# Shaping a minibinder for a BolA family protein

The target is a BolA family transcriptional regulator from Alphaproteobacteria: MTVRDTITKKLSEAFAPESLDVADESHLHEGHAGHRPGGETHFRVYIVSKAFEGKTRVDRHRMINTLLAPELSGSVHALAIHAHAPGENSRRPAPAEACKH

The starting binder has 94 residues: PTFPDVMRDRVELTGMVPYYGLHIESADEERAVIKARVPASRRMMDLLRAIFEDAALAAYEETGRRYRLRIEPRPAGGGLADVTITLTRLSPNQ

Co-folded model of the target and the binder:
């Protein structure tokens, strides 16, 4: 089971997300061939879940990092998290935030 | 939590401390300076930007203050960069 598959499974089981995207960005940072054993080191997570309703960005970050602590202490060197509750995506933030994303 | 507290959470909970030496050099209510040595690539800078843009939004949620993010890489040899990440409080009307 890949590191990406492990992260995806853990997030799915813990948060039952409406939307989940786990992107391995390692090959874009280090120039590694796609089959290298240590190549799954940099991830970006987009997740939408009701589990985040009423939670601050600090809380959500802590919830996800606590869940993924084994991976973060092992092979994962960097993790960017975009965690939202349902309905937050329908209330778009200021244009500056939306401009680059 | 205070602005420095938010920054400590984001630095300590990213997973980058042991691999890239990510650490807070200084932090008070006006400014946080964070340092790391990372691969010198555009994608690494984009990842750092994603992490600390969310941290600035978290800081706004917790404190009501807006912070400007700046990421400044400096070549360090061997395909690495020394990165200074700065979040600075915006004055009203900025």

The binder's first and third helices meet a target helix carrying Arg57, Val58, His61 and Arg62. Its second and third helices cover target strand residues, including His42 and Ala78 through Ala80.

All structures and binding effects here are computed, and only experiments could confirm them. Each candidate adds mutations to the best binder so far, the incumbent.

## Around the target's arginines

Problem: If we mutate tyrosine 20 to serine and leucine 57 to tyrosine, should we expect improvement?

Solution: No, expect a steep decline. Binder Tyr20 hydrogen-bonds to target His42 and rests against His77, while binder Leu57 meets target Arg57. The candidate has no reliable pose; losing the ring at 20 or adding bulk at 57 could be responsible.

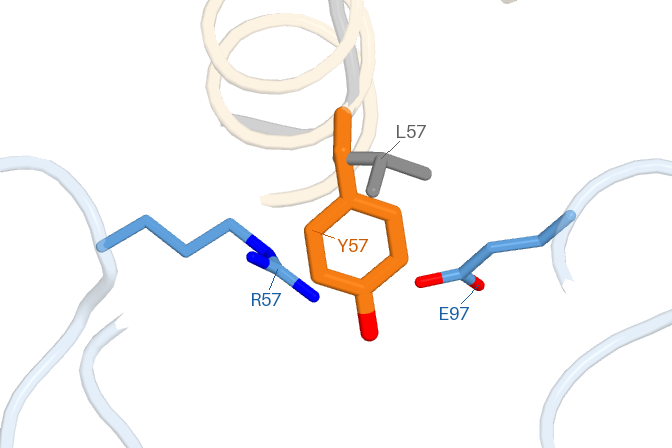
Leucine 57 to tyrosine, overlaid on the incumbent's pose, with the old side chain gray, the new orange, and target Arg57 and Glu97 blue. The close-ups each come from a single predicted structure, whose polar contacts are dashed; the discussion ignores those that don't recur across predictions.

Problem: Is the version with aspartate 9 to glutamine and glutamate 62 to valine a better binder than the incumbent?

Solution: No, it is predicted to be far poorer. Binder Asp9 forms a salt bridge with target Arg62, and binder Glu62 touches target Val58. Removing these acids may weaken attraction to this basic helix, though the new placement is uncertain.

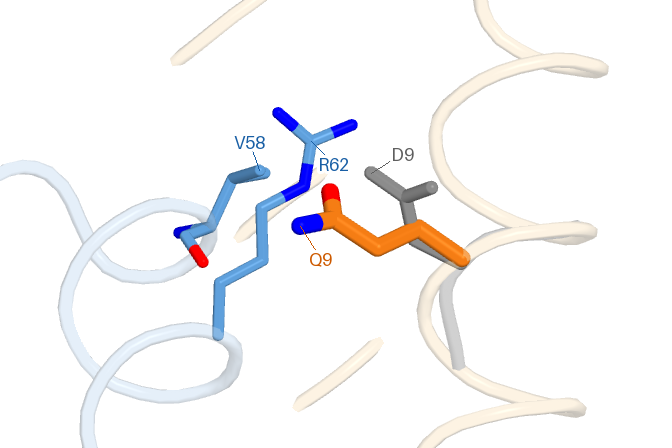
Aspartate 9 to glutamine, overlaid near target Val58 and Arg62.

Problem: Rate glutamate 61 to leucine with glutamate 62 to aspartate: helps, hurts, or neutral?

Solution: It hurts badly in the prediction, and no dependable complex emerges. A leucine side chain cannot reproduce binder Glu61's hydrogen bond to the target Arg57 backbone, but shortening binder Glu62 may also contribute.

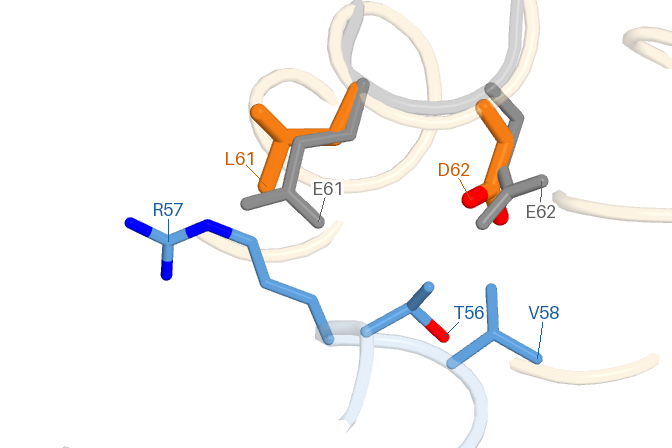
Glutamate 61 to leucine and glutamate 62 to aspartate, overlaid near target Thr56, Arg57 and Val58.

Problem: How does lysine 35 to arginine rate as a change to binding?

Solution: Neutral, by prediction. Neither side chain on this binder strand steadily touches the target, and the charge is conserved. The incumbent stays.

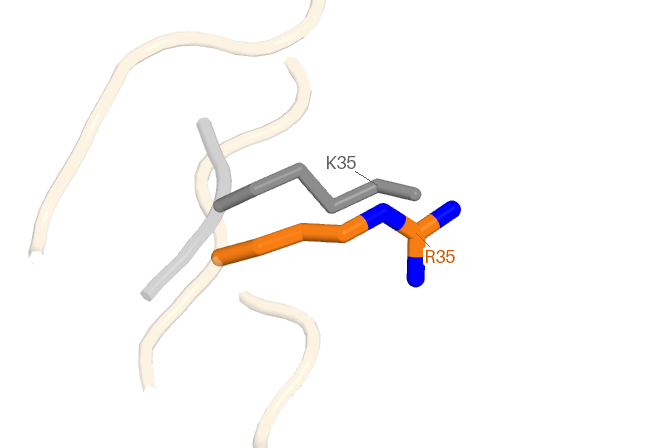
Lysine 35 to arginine, with no target residue nearby.

Problem: Should mutating isoleucine 51 and alanine 58 both to aspartate improve the binder?

Solution: No, expect a large drop. Binder Ile51 covers target Leu79 and Ala80, and binder Ala58 tucks against target Arg57. Burying charges in these places is probably costly, although there is no trustworthy pose to check.

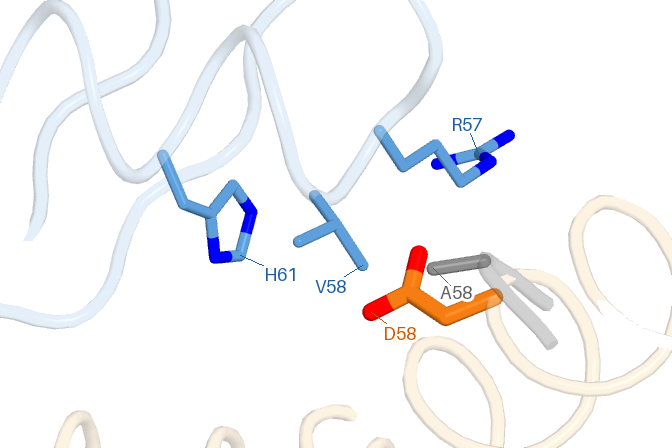
Alanine 58 to aspartate, with target Arg57, Val58 and His61.

## Between the target's helix and strands

Problem: Does aspartate 46 to arginine with aspartate 54 to glutamate beat the incumbent?

Solution: Yes, it is the better predicted binder, and both mutations carry forward. Binder Glu54 keeps the salt bridge to target Arg57 and now also touches and hydrogen-bonds to target His82. Position 46 only grazes target Arg44 either way. Glutamate's extra reach is a plausible explanation, but neither mutation is tested alone.

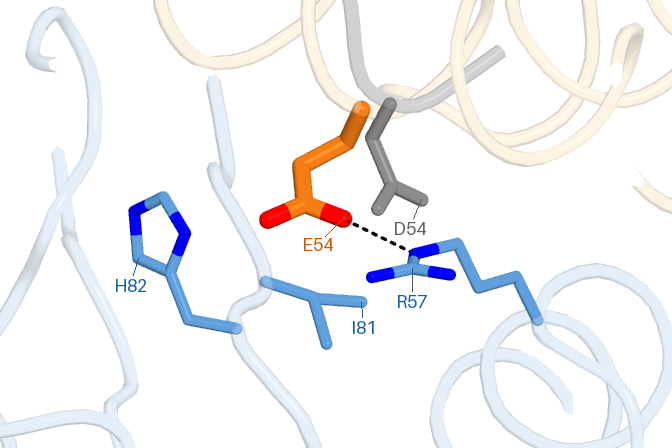
Aspartate 54 to glutamate, with target Arg57, Ile81 and His82.

Problem: Does arginine 43 to lysine with glutamate 54 to leucine help, hurt, or do neither?

Solution: It is computed to hurt greatly, leaving the pose unresolved. Leucine cannot make binder Glu54's polar links to target Arg57 and His82. That looks more disruptive than replacing binder Arg43, beside target Leu28, with another base.

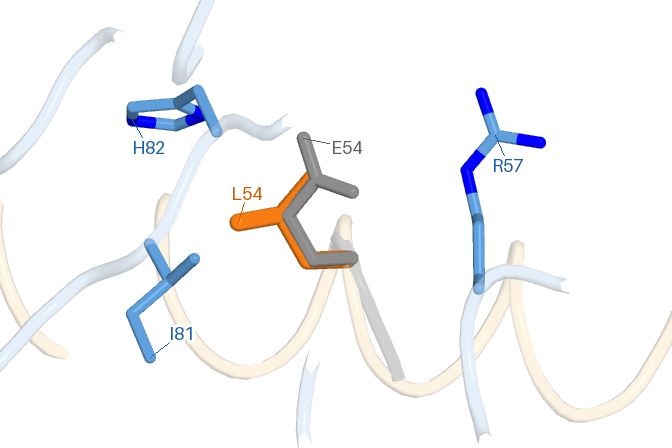
Glutamate 54 to leucine, overlaid near target Arg57, Ile81 and His82.

Problem: How would you rate arginine 10 to glutamine?

Solution: Strongly beneficial in the prediction, making this the incumbent. In the binder's first helix, Arg10 lies against target His61 and hydrogen-bonds to the Arg57 backbone; Gln10 hydrogen-bonds to that histidine instead. Elsewhere, the binder gains packing against target Glu25, His27 and Ile81. A smaller, uncharged residue probably suits these positively charged surroundings.

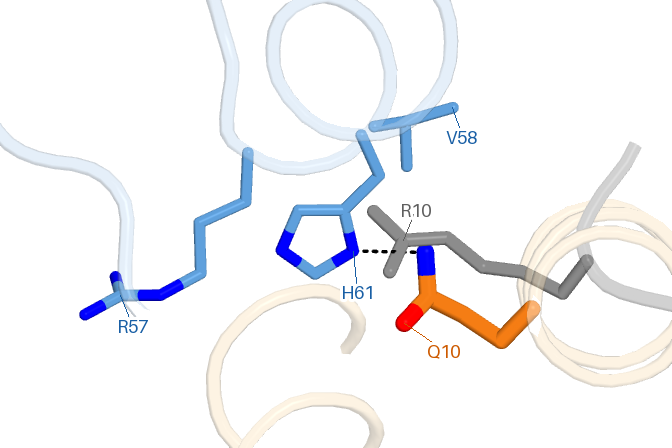
Arginine 10 to glutamine, with target Arg57, Val58 and His61.

Problem: If we introduce threonine 14 to phenylalanine and leucine 57 to aspartate, should binding improve?

Solution: No, expect a sharp decline, with no convincing placement. Binder Thr14 pairs backbone to backbone with target Leu79, a close approach that a large ring might obstruct. Aspartate also removes hydrophobic surface facing target Arg57.

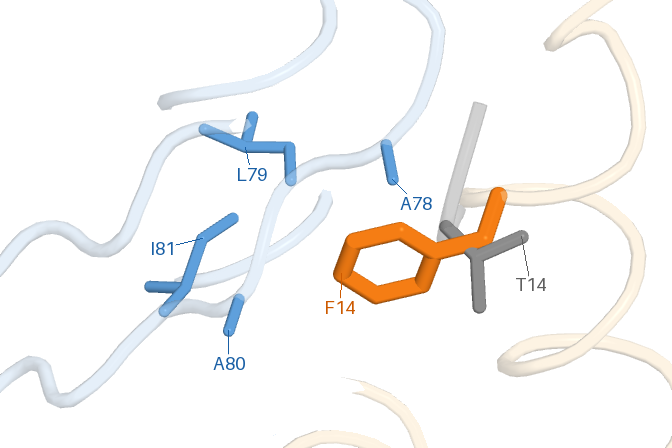
Threonine 14 to phenylalanine, overlaid near target Ala78 through Ile81.

Problem: Is alanine 50 to serine with alanine 58 to leucine better than the incumbent?

Solution: No, predicted binding is much poorer. Binder Ala50 only brushes the target strands, while Ala58 sits against target Arg57. Leucine may not fit there, but the pose is uncertain and serine could share the blame.

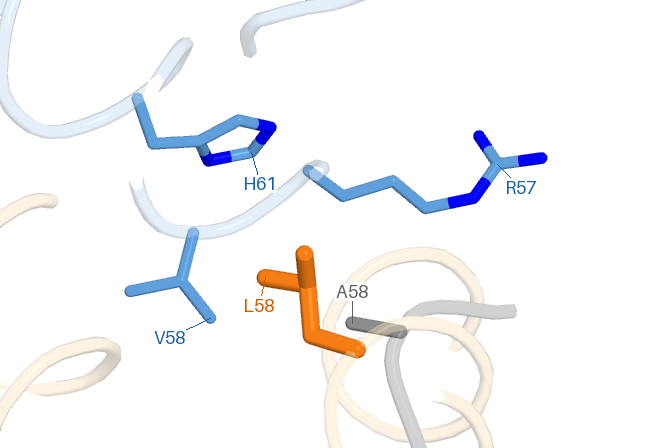
Alanine 58 to leucine, with target Arg57, Val58 and His61.

## The target's strands and neighboring loops

Problem: Rate leucine 47 to histidine with glycine 79 to asparagine: helps, hurts, or neutral?

Solution: It is predicted to hurt. Binder Leu47 packs against target Glu25 and His42; histidine hydrogen-bonds to Glu25 and touches His42 and Phe43. That bond may not repay burying a polar ring. Binder loop position 79 stays marginal to the interface, though losing glycine could strain it.

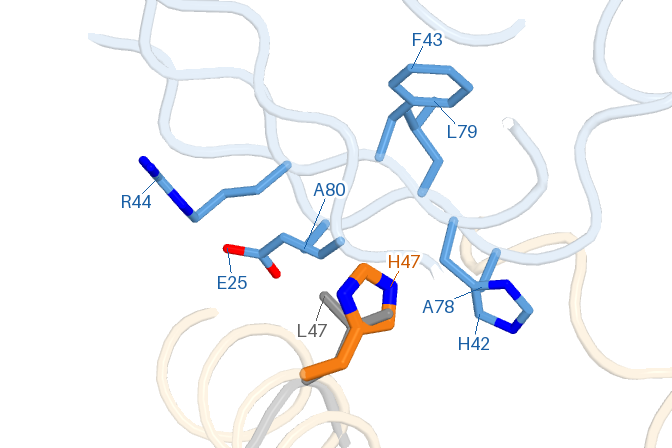
Leucine 47 to histidine, with target Glu25, His42 and Phe43.

Problem: How does arginine 46 to histidine rate?

Solution: Neutral is the expectation, so binder Arg46 stays. Arginine skims target Glu25 and Arg44, whereas histidine meets Ala96 and Cys99 near the target's end. These peripheral contacts apparently add little.

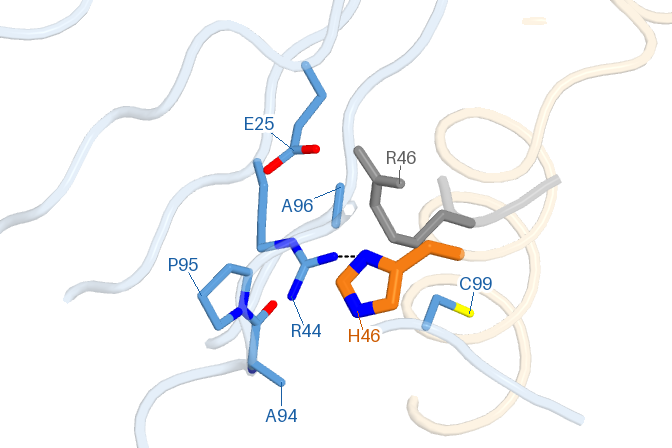
Arginine 46 to histidine, with target Glu25, Arg44, Ala96 and Cys99.

Problem: Should we expect a gain from leucine 13 to methionine and methionine 16 to glutamine?

Solution: No, expect a large loss. Binder Met13 keeps leucine's packing partners but loses a backbone hydrogen bond to target Asn65. Binder Gln16 bonds to the target Leu72 backbone but gives up methionine's contact with Ala78. Trading hydrophobic cover for polarity may be part of the cost.

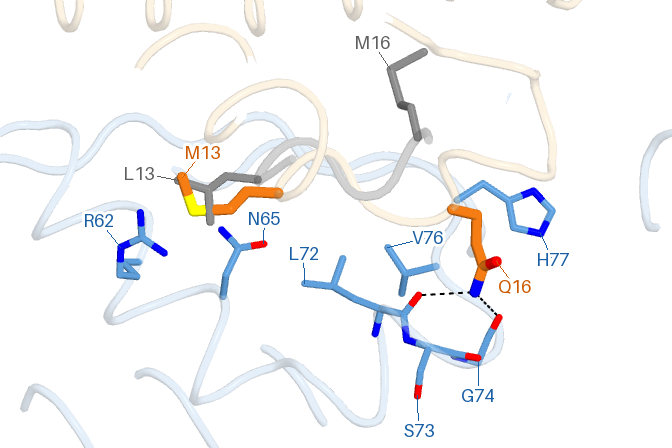
Leucine 13 to methionine and methionine 16 to glutamine, with target Arg62, Asn65, Leu72 and His77.

Problem: Does arginine 43 to asparagine with methionine 44 to serine make a better binder?

Solution: No, a far poorer one is predicted. The new residues hydrogen-bond to target Leu28's backbone and His29, respectively. However, target His42 loses its packing with binder Met44 and Tyr20, which probably outweighs those bonds.

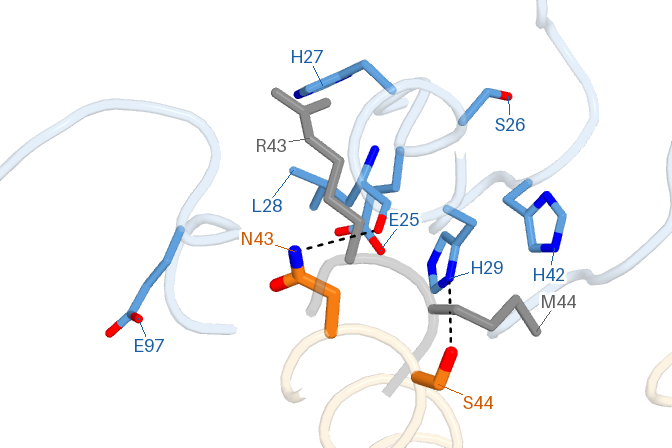
Arginine 43 to asparagine and methionine 44 to serine, with target Leu28, His29 and His42.

## The binder's scaffold and the target's helix

Problem: Is leucine 87 to phenylalanine helpful, harmful, or neutral?

Solution: Neutral, as modelled, and it is not kept. This binder strand position makes no lasting target contact with either side chain.

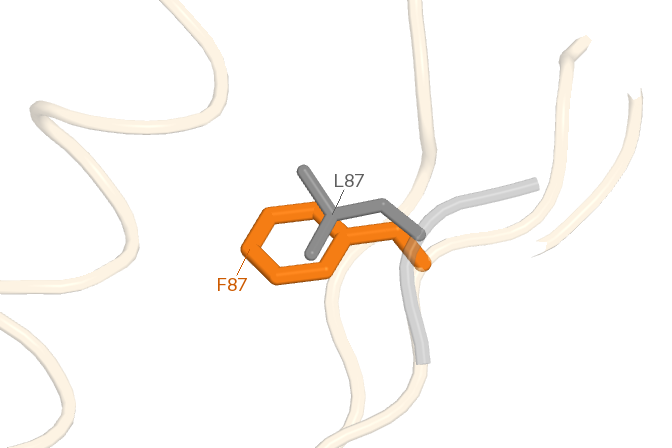
Leucine 87 to phenylalanine, with no target residue nearby.

Problem: How would you rate glutamine 10 to methionine with serine 91 to proline?

Solution: Beneficial, by prediction, and both join the incumbent. Binder Met10 exchanges glutamine's hydrogen bond for packing against target Val58 and His61, suggesting that an uncharged residue here need not be polar. Binder position 91 makes no steady contact, but proline might stiffen its loop, so the credit cannot be assigned.

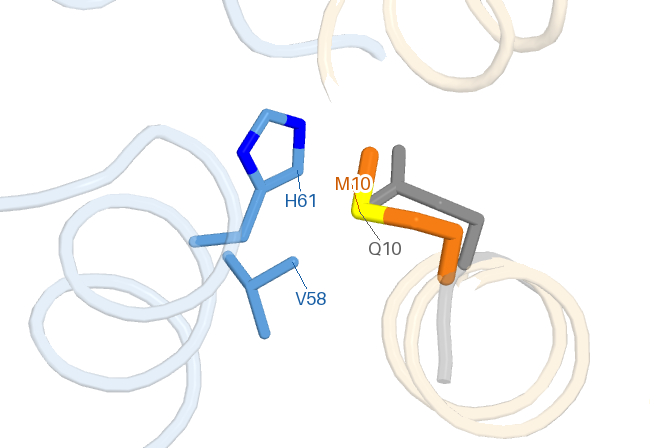
Glutamine 10 to methionine, with target Val58 and His61.

Problem: Would leucine 57 to alanine and glutamate 61 to leucine improve the binder?

Solution: No, expect a decline. Binder Ala57 scarcely reaches target Arg57. Binder Leu61 touches that arginine but lacks glutamate's salt bridge and hydrogen bond to it. Both mutations plausibly loosen the same grip.

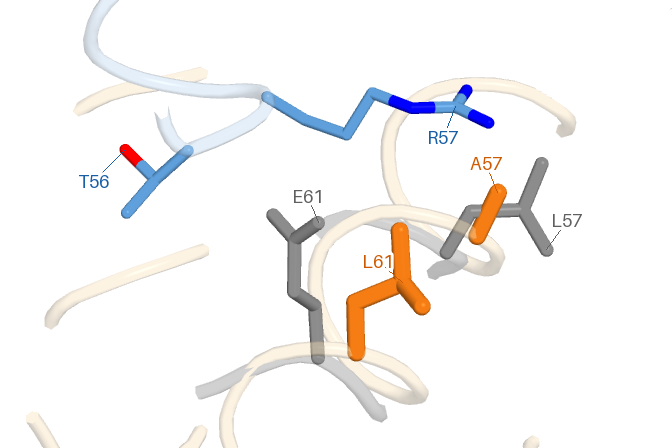
Leucine 57 to alanine and glutamate 61 to leucine, with target Thr56 and Arg57.

Problem: Is threonine 14 to tyrosine with glutamate 61 to glutamine better than the incumbent?

Solution: No, it is predicted to be much worse, without a credible pose. The ring may disturb backbone pairing with target Leu79, while glutamine removes a charge facing target Arg57.

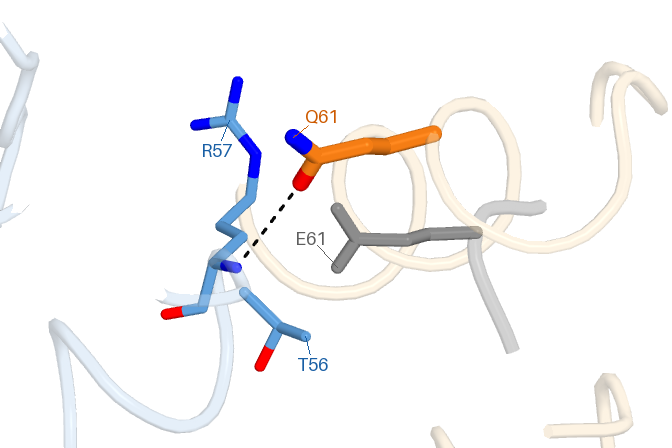
Glutamate 61 to glutamine, with target Thr56 and Arg57.

## The whole interface

The best design overall is: PTFPDVMRDMVELTGMVPYYGLHIESADEERAVIKARVPASRRMMRLLRAIFEEAALAAYEETGRRYRLRIEPRPAGGGLADVTITLTRLPPNQ

It carries arginine 10 to methionine, aspartate 46 to arginine, aspartate 54 to glutamate and serine 91 to proline. Its interface is confidently modelled, and it is predicted to bind far better than the starting design.

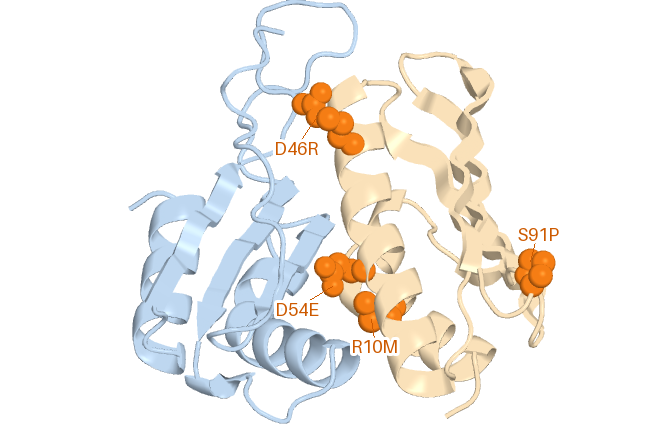
The final complex, with the target pale blue, the binder pale orange and mutated side chains as orange spheres.

Against the target's basic helix, the predictions favor acids: binder Asp9 for target Arg62, and binder Glu54 and Glu61 for target Arg57, with Glu54 also reaching target His82. Binder position 10 does better uncharged, the one gain that a single mutation isolates.

The other preferences are inferred from paired mutations. The predictions favor hydrophobic binder residues Leu13 and Leu57 along the target helix, and Met16, Tyr20, Met44, Leu47 and Ile51 over the target strands. Compact binder residues Thr14 and Ala58 appear to suit places where the chains come close.

They argue against neutralizing the salt-bridging acids, crowding binder positions 14 and 58, and swapping hydrophobic packing for polar side chains, even when a new hydrogen bond comes with the swap.